Mutations in a nanobody designed against a bacterial DUF433 protein

The starting design is a 120-residue nanobody that sits against helices and loops of a bacterial DUF433 domain-containing protein, mainly through its CDR2 and CDR3 loops. All structures and binding outcomes here are computed, not measured.

Target sequence: MNWKAHIYSNPKILLGKPVIQGTRISVEFVLGLFSEGWTQQQILENYPTLNAKSIQAVFAFAAE

Starting binder sequence: EVQLVESGGGLVQAGGSLRLSCAASGFTFILFVFDWYRQAPGKQRVVVASIDGLGFTAYSNSVKGRFTISRDNAKNTVYLQMNSLKPEDTAVYYCAAGHFWSPDDDNLYWGQGTQVTVSS

Modelled complex:
């Protein structure tokens, strides 16, 4: 999966931490939700700007 | 009704410490990323610290190791603990809040600012 279509950095957003495009939601934040026991379905229900491809991109980014 | 109110600014000698507070109201606090910006005289306003809804933080290189951003979700308050202050830290410090799905800096809510002056 090419995460570069979904994840970018802007120094003015979280000091350049990688975020999901169009949001202030960081890769770190999404991984944090999983670590607290959230499922993908719970994340998508509570963060309507995210989709399955956004979450795939988070994991693809973290794997590199 | 979104309001951000900064406090805690003042005059301090180099090497000293100050703690800034930003009281937030009028929105669901956990859904916002909070930033501290500063603007020195004649300079652009720049971000120095950020904190997200889970408490993950980021700092500019100029303040890393000296400043600590934190949030108290029960009090809807964000703090900036500033240690080892230097004259170049002199600026107006602004609290800013950005909603998770509003990434543009033009959509930030801003406080009025609090002056920090560091003398030698």
């Amino acid at each position: 999966m090419n995460w570069k279509a979904h994840i970018y950095s802007n120094p003015k957003i979280l000091l350049g931490k990688p975020v999901i495009q169009g949001t202030r939601i960081s890769v770190e934040f999404v991984l944090g939700l999983f670590s607290e026991g959230w499922t993908q379905q719970q994340i998508l229900e509570n963060y309507p700007t995210l989709n399955a491809k956004s979450i795939q991109a988070v994991f693809a980014f973290a794997a590199e | 009704e979104v309001q951000l109110v900064e406090s805690g600014g003042g005059l301090v000698q180099a090497g000293g410490s100050l703690r800034l507070s930003c009281a937030a109201s009028g929105f669901t606090f956990i859904l916002f990323v909070f930033d501290w910006y500063r603007q020195a005289p004649g300079k652009q306003r720049v971000v120095v610290a950020s904190i997200d809804g889970l408490g993950f933080t980021a700092y500019s290189n100029s303040v890393k190791g000296r400043f600590t951003i934190s949030r108290d979700n029960a009090k809807n308050t964000v703090y900036l603990q500033m240690n080892s202050l230097k004259p170049e830290d002199t600026a107006v410090y602004y609290c800013a809040a950005g909603h998770f799905w509003s990434p543009d800096d033009d959509n930030l809510y801003w406080g009025q600012g609090t002056q920090v002056t560091v003398s030698s």

Numbering is sequential along each chain and follows no antibody scheme. In the binder's CDR2, Leu54 and Phe56 cover the target helix around Phe29. The CDR3 backbone hydrogen-bonds to target Arg24, while binder Phe100 and Trp101 lie against target Ile25, Phe29 and the stretch from Tyr47 to Thr49. Binder Val33, Val47, Ser50 and Ala58 together receive target Leu14 and Leu15.

The first step is p.Ala58Leu + p.Trp101Val + p.Ser102Glu + p.Asp105Asn. On the target, Leu15 and Lys17 meet binder Ala58, Pro48 and Thr49 meet Trp101, and Arg24 bonds to the Ser102 backbone; binder Asp105 only grazes target Lys12 and Arg24. The model says the combination weakens the interface. The variant cannot be placed reliably, and no single mutation can be blamed.

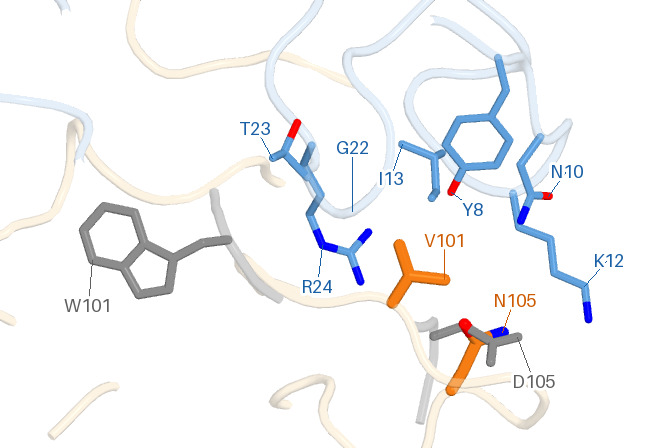
Binder p.Trp101Val + p.Asp105Asn overlaid on the earlier pose near target Lys12 and Arg24, with old side chains gray, new ones orange and target residues blue. Only one of the repeated predictions is pictured each time, with dashes for its possible hydrogen bonds; only those that persist from model to model count as bonds in the text.

The next step, p.Pro103Gly, replaces a CDR3 proline resting against target Gly22. Following this mutation, the binder is predicted to bind more tightly, and the change is carried forward. Gly103 forms a main-chain hydrogen bond with target Gly22. Removing the proline ring frees an amide NH and loosens the backbone, which probably allows this pairing.

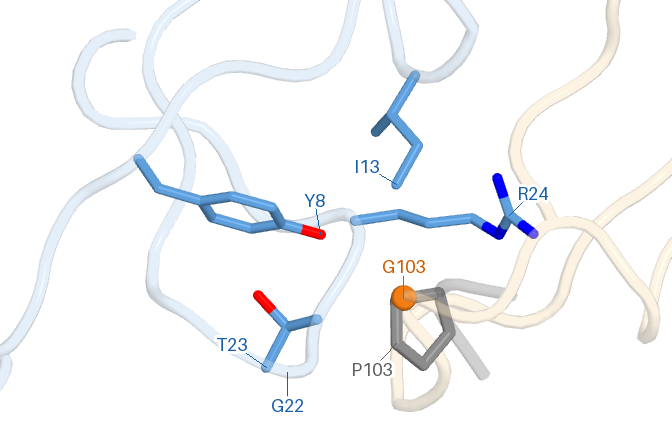
Binder p.Pro103Gly beside target Gly22, Thr23 and Arg24.

Also in CDR3, p.His99Glu alters a residue now in only marginal contact with target Arg24. Against the best design so far, predicted binding is equivalent, and His99 stays. The glutamate is just as peripheral and forms no salt bridge despite its complementary charge.

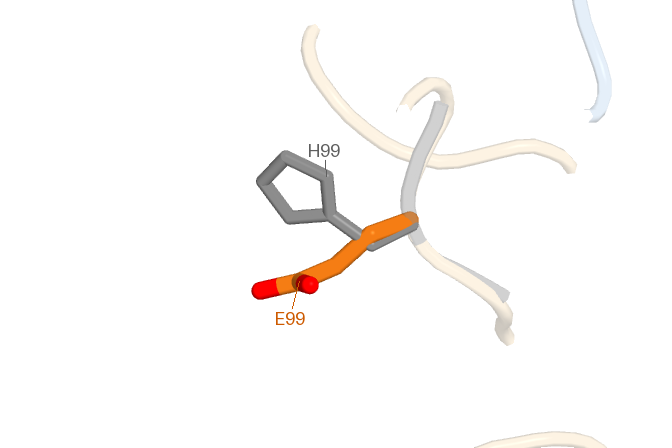
Binder p.His99Glu, with no target residue close enough to be drawn.

In CDR2, p.Tyr59Phe removes the hydroxyl from a ring that brushes target Leu15. The mutation is expected to leave binding as is and is not kept. Phenylalanine makes the same slight contact, suggesting that the hydroxyl contributes little.

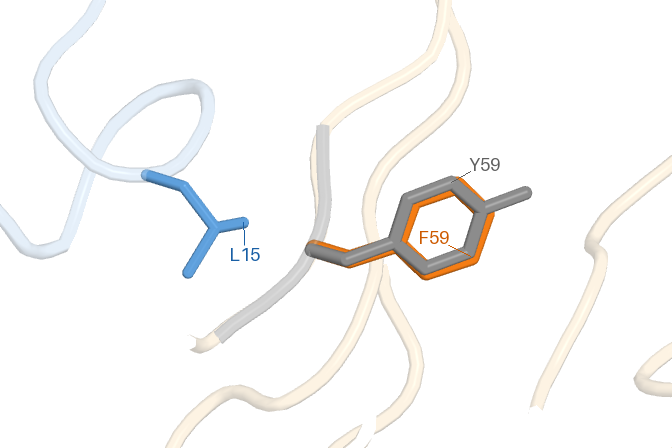
Binder p.Tyr59Phe near target Leu15.

The step p.Val33Trp + p.Asp52Val + p.Leu54Tyr + p.Phe56Glu spans two loops. Val33 in CDR1 touches target Leu14 and Arg24. The CDR2 residues all touch target Phe29, with Leu54 also reaching target Leu33 and Phe56 reaching target Glu28. The model says this set greatly weakens the interface, and it finds no dependable bound arrangement. Crowding by tryptophan or repulsion between Glu56 and target Glu28 could contribute, but the effects cannot be separated.

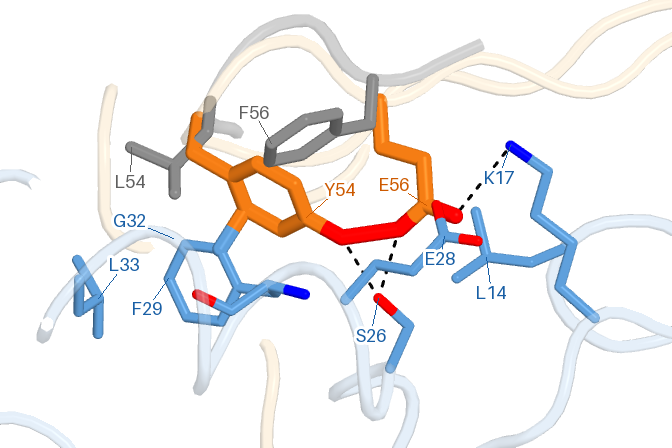
Binder p.Leu54Tyr + p.Phe56Glu near target Glu28, Phe29, Gly32 and Leu33.

The mutation p.Ser102Pro changes a CDR3 residue whose backbone hydrogen-bonds to target Arg24. Following it, the binder is predicted to bind less tightly, so serine stays. The variant's placement is uncertain; proline may restrict a backbone that needs a particular shape around the arginine.

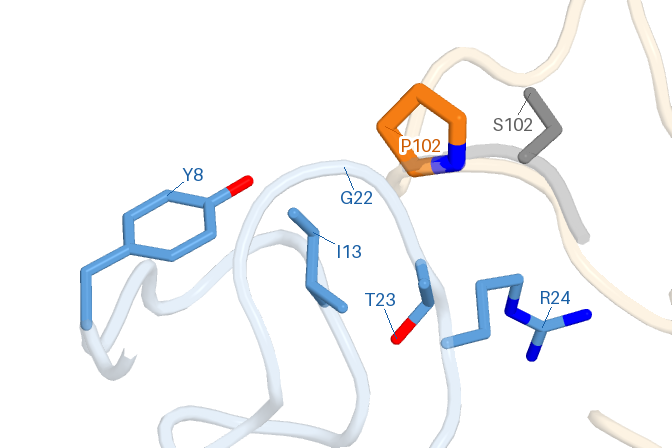
Binder p.Ser102Pro near target Gly22, Thr23 and Arg24.

Back in CDR2, p.Phe56Val removes a ring lying against target Glu28 and Phe29. Compared with the best design so far, predicted binding is weaker. Valine touches target Lys17 and Glu28, but binder Asp52 loses target Phe29, and binder Thr57 loses its backbone bond to Lys17. New contacts from binder Ala58 to target Leu14 and from binder Phe100 to target Arg24 apparently do not compensate. Valine branches close to the backbone and may displace its neighbors.

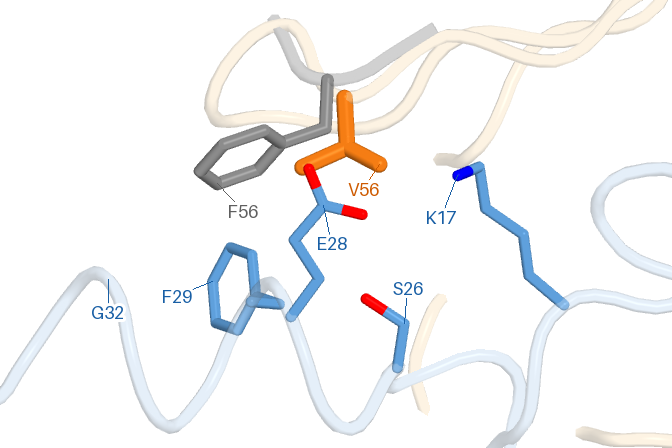
Binder p.Phe56Val among target Lys17, Glu28 and Phe29.

Next comes p.Val33Phe + p.Gly53Phe + p.Trp101Met + p.Gly103Thr, spread over all three CDRs. Beforehand, Val33 meets target Leu14 and Arg24, Gly53 skims target Phe29, Trp101 covers target Pro48 and Thr49, and Gly103 bonds to target Gly22. The combination is expected to weaken binding greatly. No reliable complex emerges. Large rings in place of small residues may obstruct the target's approach, though neither is tested alone.

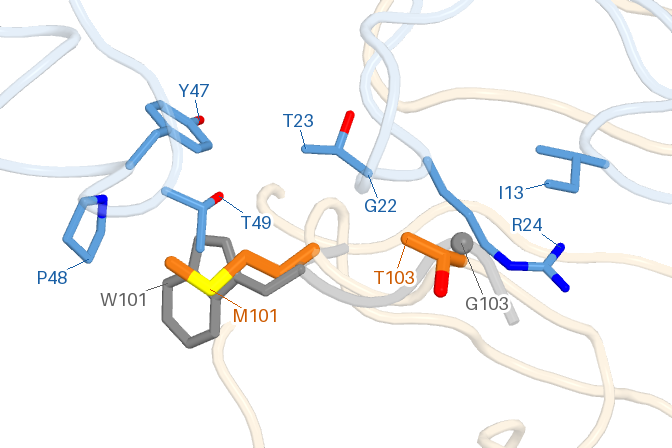
Binder p.Trp101Met + p.Gly103Thr near target Gly22, Arg24, Pro48 and Thr49.

The CDR2 mutation p.Thr57Glu affects a residue whose backbone bonds to target Lys17. The model says it leaves the interface intact, and Thr57 is retained. Glutamate keeps the same bond, consistent with a contact that depends little on the side chain.

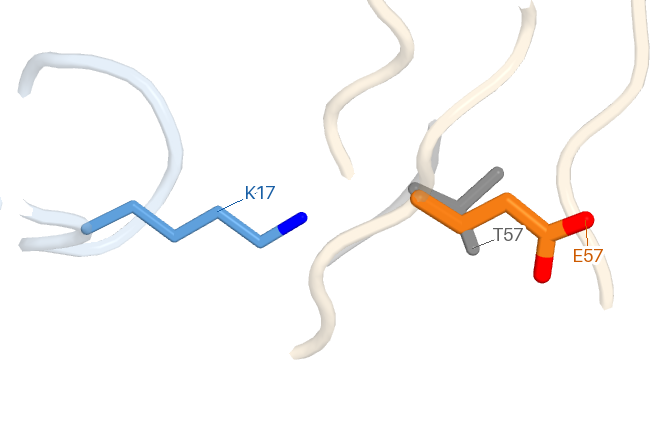
Binder p.Thr57Glu beside target Lys17.

With p.Ser50Asn, a small CDR2 residue against target Leu14 grows larger. Following this mutation, the binder is predicted to hold the target less tightly. Asn50 still meets Leu14, and binder Leu31, Asp35 and Phe100 gain contacts with target Tyr47, Arg24 (a salt bridge) and Pro48, respectively. However, binder Ala58 loses target Lys17, and the backbones of binder Ser102 and Asp104 release Arg24. The extra bulk may shift the binder into a less favorable fit.

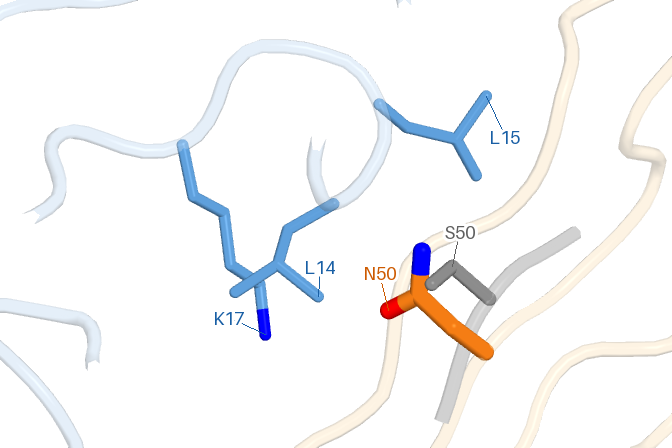
Binder p.Ser50Asn near target Leu14, Leu15 and Lys17.

The best design so far still carries only p.Pro103Gly. The step p.Ser102Asp adds a charge where the CDR3 backbone bonds to target Arg24. Against that design, predicted binding is stronger, and Asp102 is kept. The backbone bond persists, and binder Asp105 gains contact with target Ile13. No salt bridge appears at this step, so the benefit may come from a subtle adjustment of the loop.

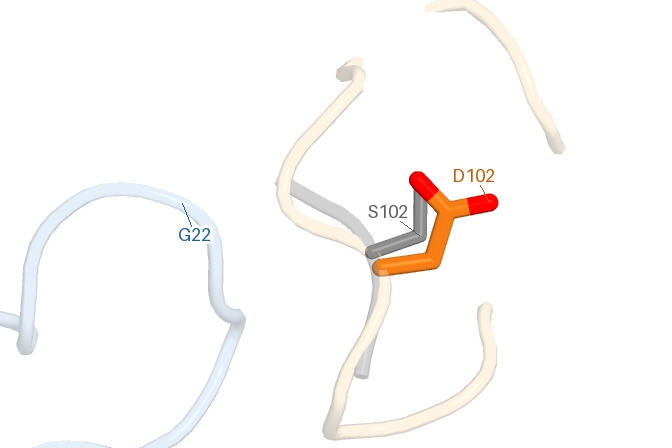
Binder p.Ser102Asp near target Gly22.

Nearby, p.Phe100Leu replaces a residue that pairs its backbone with that of target Arg24 and rests against target Ile25 and Tyr47. The mutation is expected to improve binding and is carried forward. Leucine preserves the pairing and nestles against target Arg24, Ile25 and Phe29, while binder Phe56 regains contact with target Gly32. A smaller hydrophobic side chain probably fits this patch more closely than the flat ring.

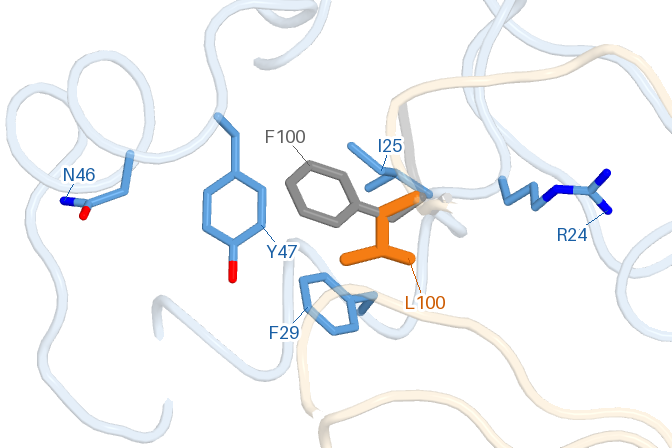
Binder p.Phe100Leu among target Arg24, Ile25, Phe29 and Tyr47.

One position along, p.Trp101Phe shrinks the ring over target Pro48 and Thr49. The model says it strengthens the interface, and it is adopted. Phenylalanine keeps those contacts and adds target Tyr47, while binder His99 recovers its backbone bond to target Arg24. The compact ring may let CDR3 settle closer.

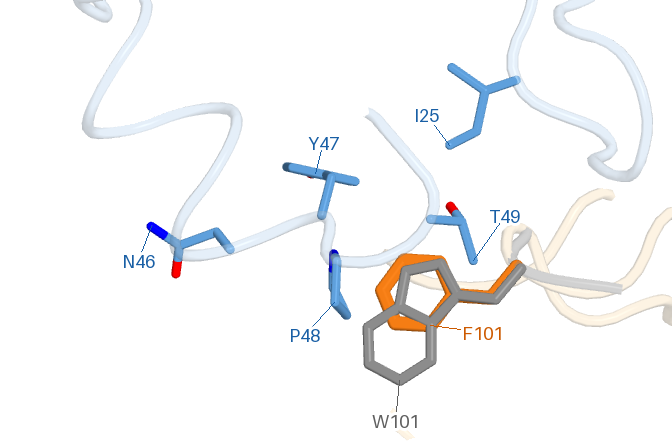
Binder p.Trp101Phe beside target Tyr47, Pro48 and Thr49.

Toward the end of CDR3, p.Leu108Ile alters a residue at the fringe of target Arg24. It is expected to weaken binding, so Leu108 stays. Isoleucine makes the same faint contact, and the contacts do not explain the loss.

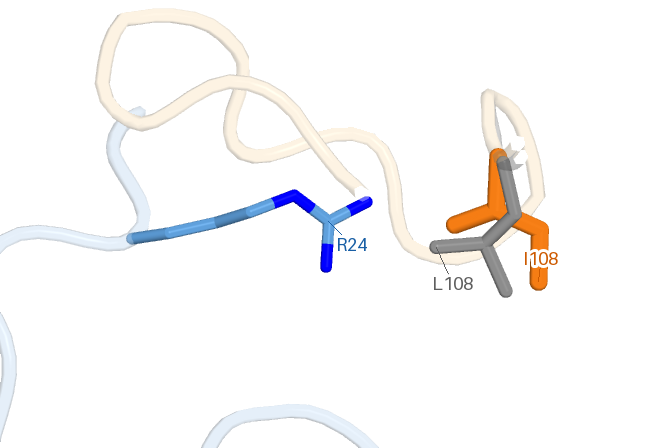
Binder p.Leu108Ile near target Arg24.

The step p.Phe56Asn puts a polar amide where the CDR2 ring touches target Glu28, Phe29 and Gly32. Following it, the binder is predicted to bind about as tightly as the best design so far, which stays unchanged. Asparagine retains only Glu28, and binder Val33 loses contact with target Arg24. The ring thus seems dispensable, and the earlier loss with valine more likely reflects that residue's shape.

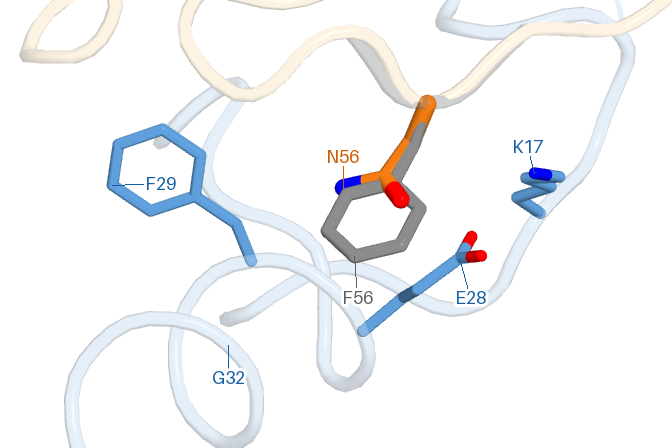
Binder p.Phe56Asn near target Lys17, Glu28, Phe29 and Gly32.

That mutation returns in p.Phe56Asn + p.His99Ser + p.Gly103Asp + p.Asp105Glu. Phe56 lies on the same target helix, His99 and Gly103 make backbone bonds to target Arg24 and Gly22, respectively, and Asp105 hydrogen-bonds to target Asn10 while touching target Lys12 and Ile13. Relative to the best design so far, predicted binding is stronger, and all four mutations are kept.

Asp103 preserves the main-chain pairing, adds hydrogen bonds to target Tyr8 and the Gly22 backbone, and lies against target Gly22 and Thr23. Glu105 gives up target Asn10 and Ile13 but forms a salt bridge with Lys12, and binder Asp102 gains one with target Arg24. Asn56 touches target Glu28, and Ser99 keeps its backbone bond. The added polar contacts plausibly account for the gain, but no single mutation can be credited.

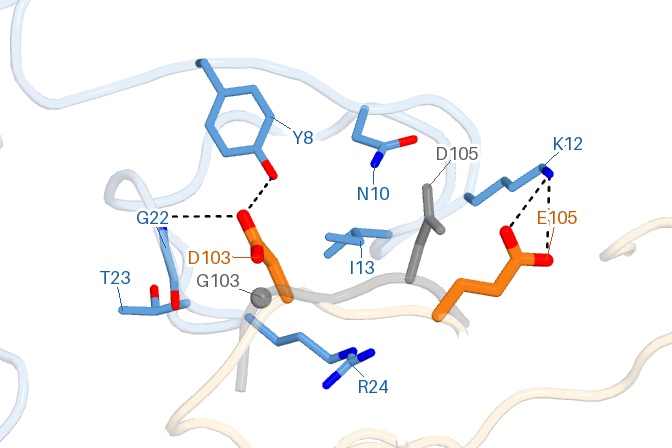
Binder p.Gly103Asp + p.Asp105Glu among target Tyr8, Lys12, Gly22 and Thr23.

The mutation p.Asp102Thr neutralizes a CDR3 residue that holds target Arg24 through both a backbone bond and a salt bridge. The model says the interface remains about as strong, and Asp102 stays. Threonine keeps only the backbone bond, suggesting that the charge matters little in this setting.

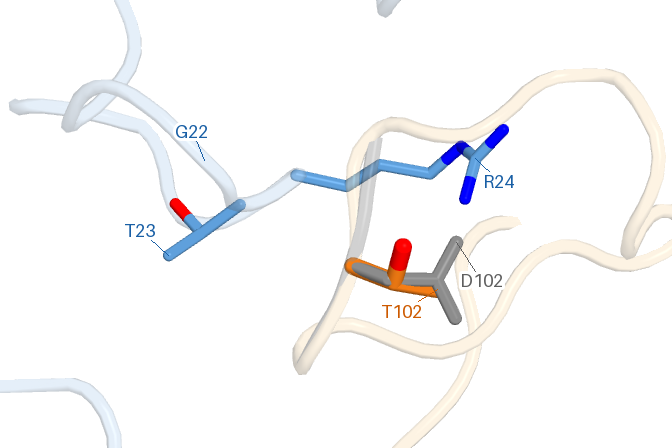
Binder p.Asp102Thr near target Gly22, Thr23 and Arg24.

The best design overall carries p.Phe56Asn + p.His99Ser + p.Phe100Leu + p.Trp101Phe + p.Ser102Asp + p.Pro103Asp + p.Asp105Glu. Its interface is modelled with confidence, and its predicted binding is far better than that of the starting design.

Final binder sequence: EVQLVESGGGLVQAGGSLRLSCAASGFTFILFVFDWYRQAPGKQRVVVASIDGLGNTAYSNSVKGRFTISRDNAKNTVYLQMNSLKPEDTAVYYCAAGSLFDDDEDNLYWGQGTQVTVSS

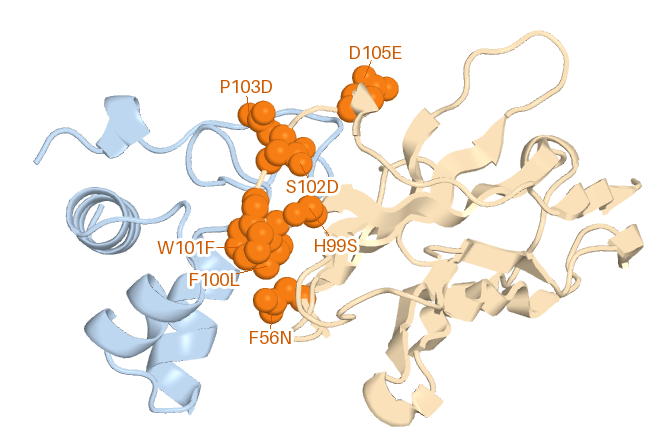
The whole final complex, with the target pale blue, the binder pale orange and side chains that differ from the start as orange spheres.

Against this target, the predictions favor a CDR3 whose backbone, from binder position 99 to 104, hydrogen-bonds to target Arg24 and Gly22. They prefer moderately sized hydrophobic residues: leucine at 100 against target Ile25 and Phe29, and phenylalanine at 101 against target Tyr47 to Thr49. Aspartate or threonine serves at 102. Aspartate at 103 toward target Tyr8 and glutamate at 105 toward target Lys12 are favored as part of a combination.

Outside CDR3, the favored design keeps compact residues at binder positions 33, 47, 50 and 58 around target Leu14 and Leu15, Asp52 and Leu54 against target Phe29, and the backbone bond from 57 to target Lys17. Binder position 56 accepts phenylalanine or asparagine. The predictions disfavor proline at 102 or 103, valine at 56, asparagine at 50 and isoleucine at 108. The largest predicted losses come from combinations that place bulky aromatics at 33 and in CDR2.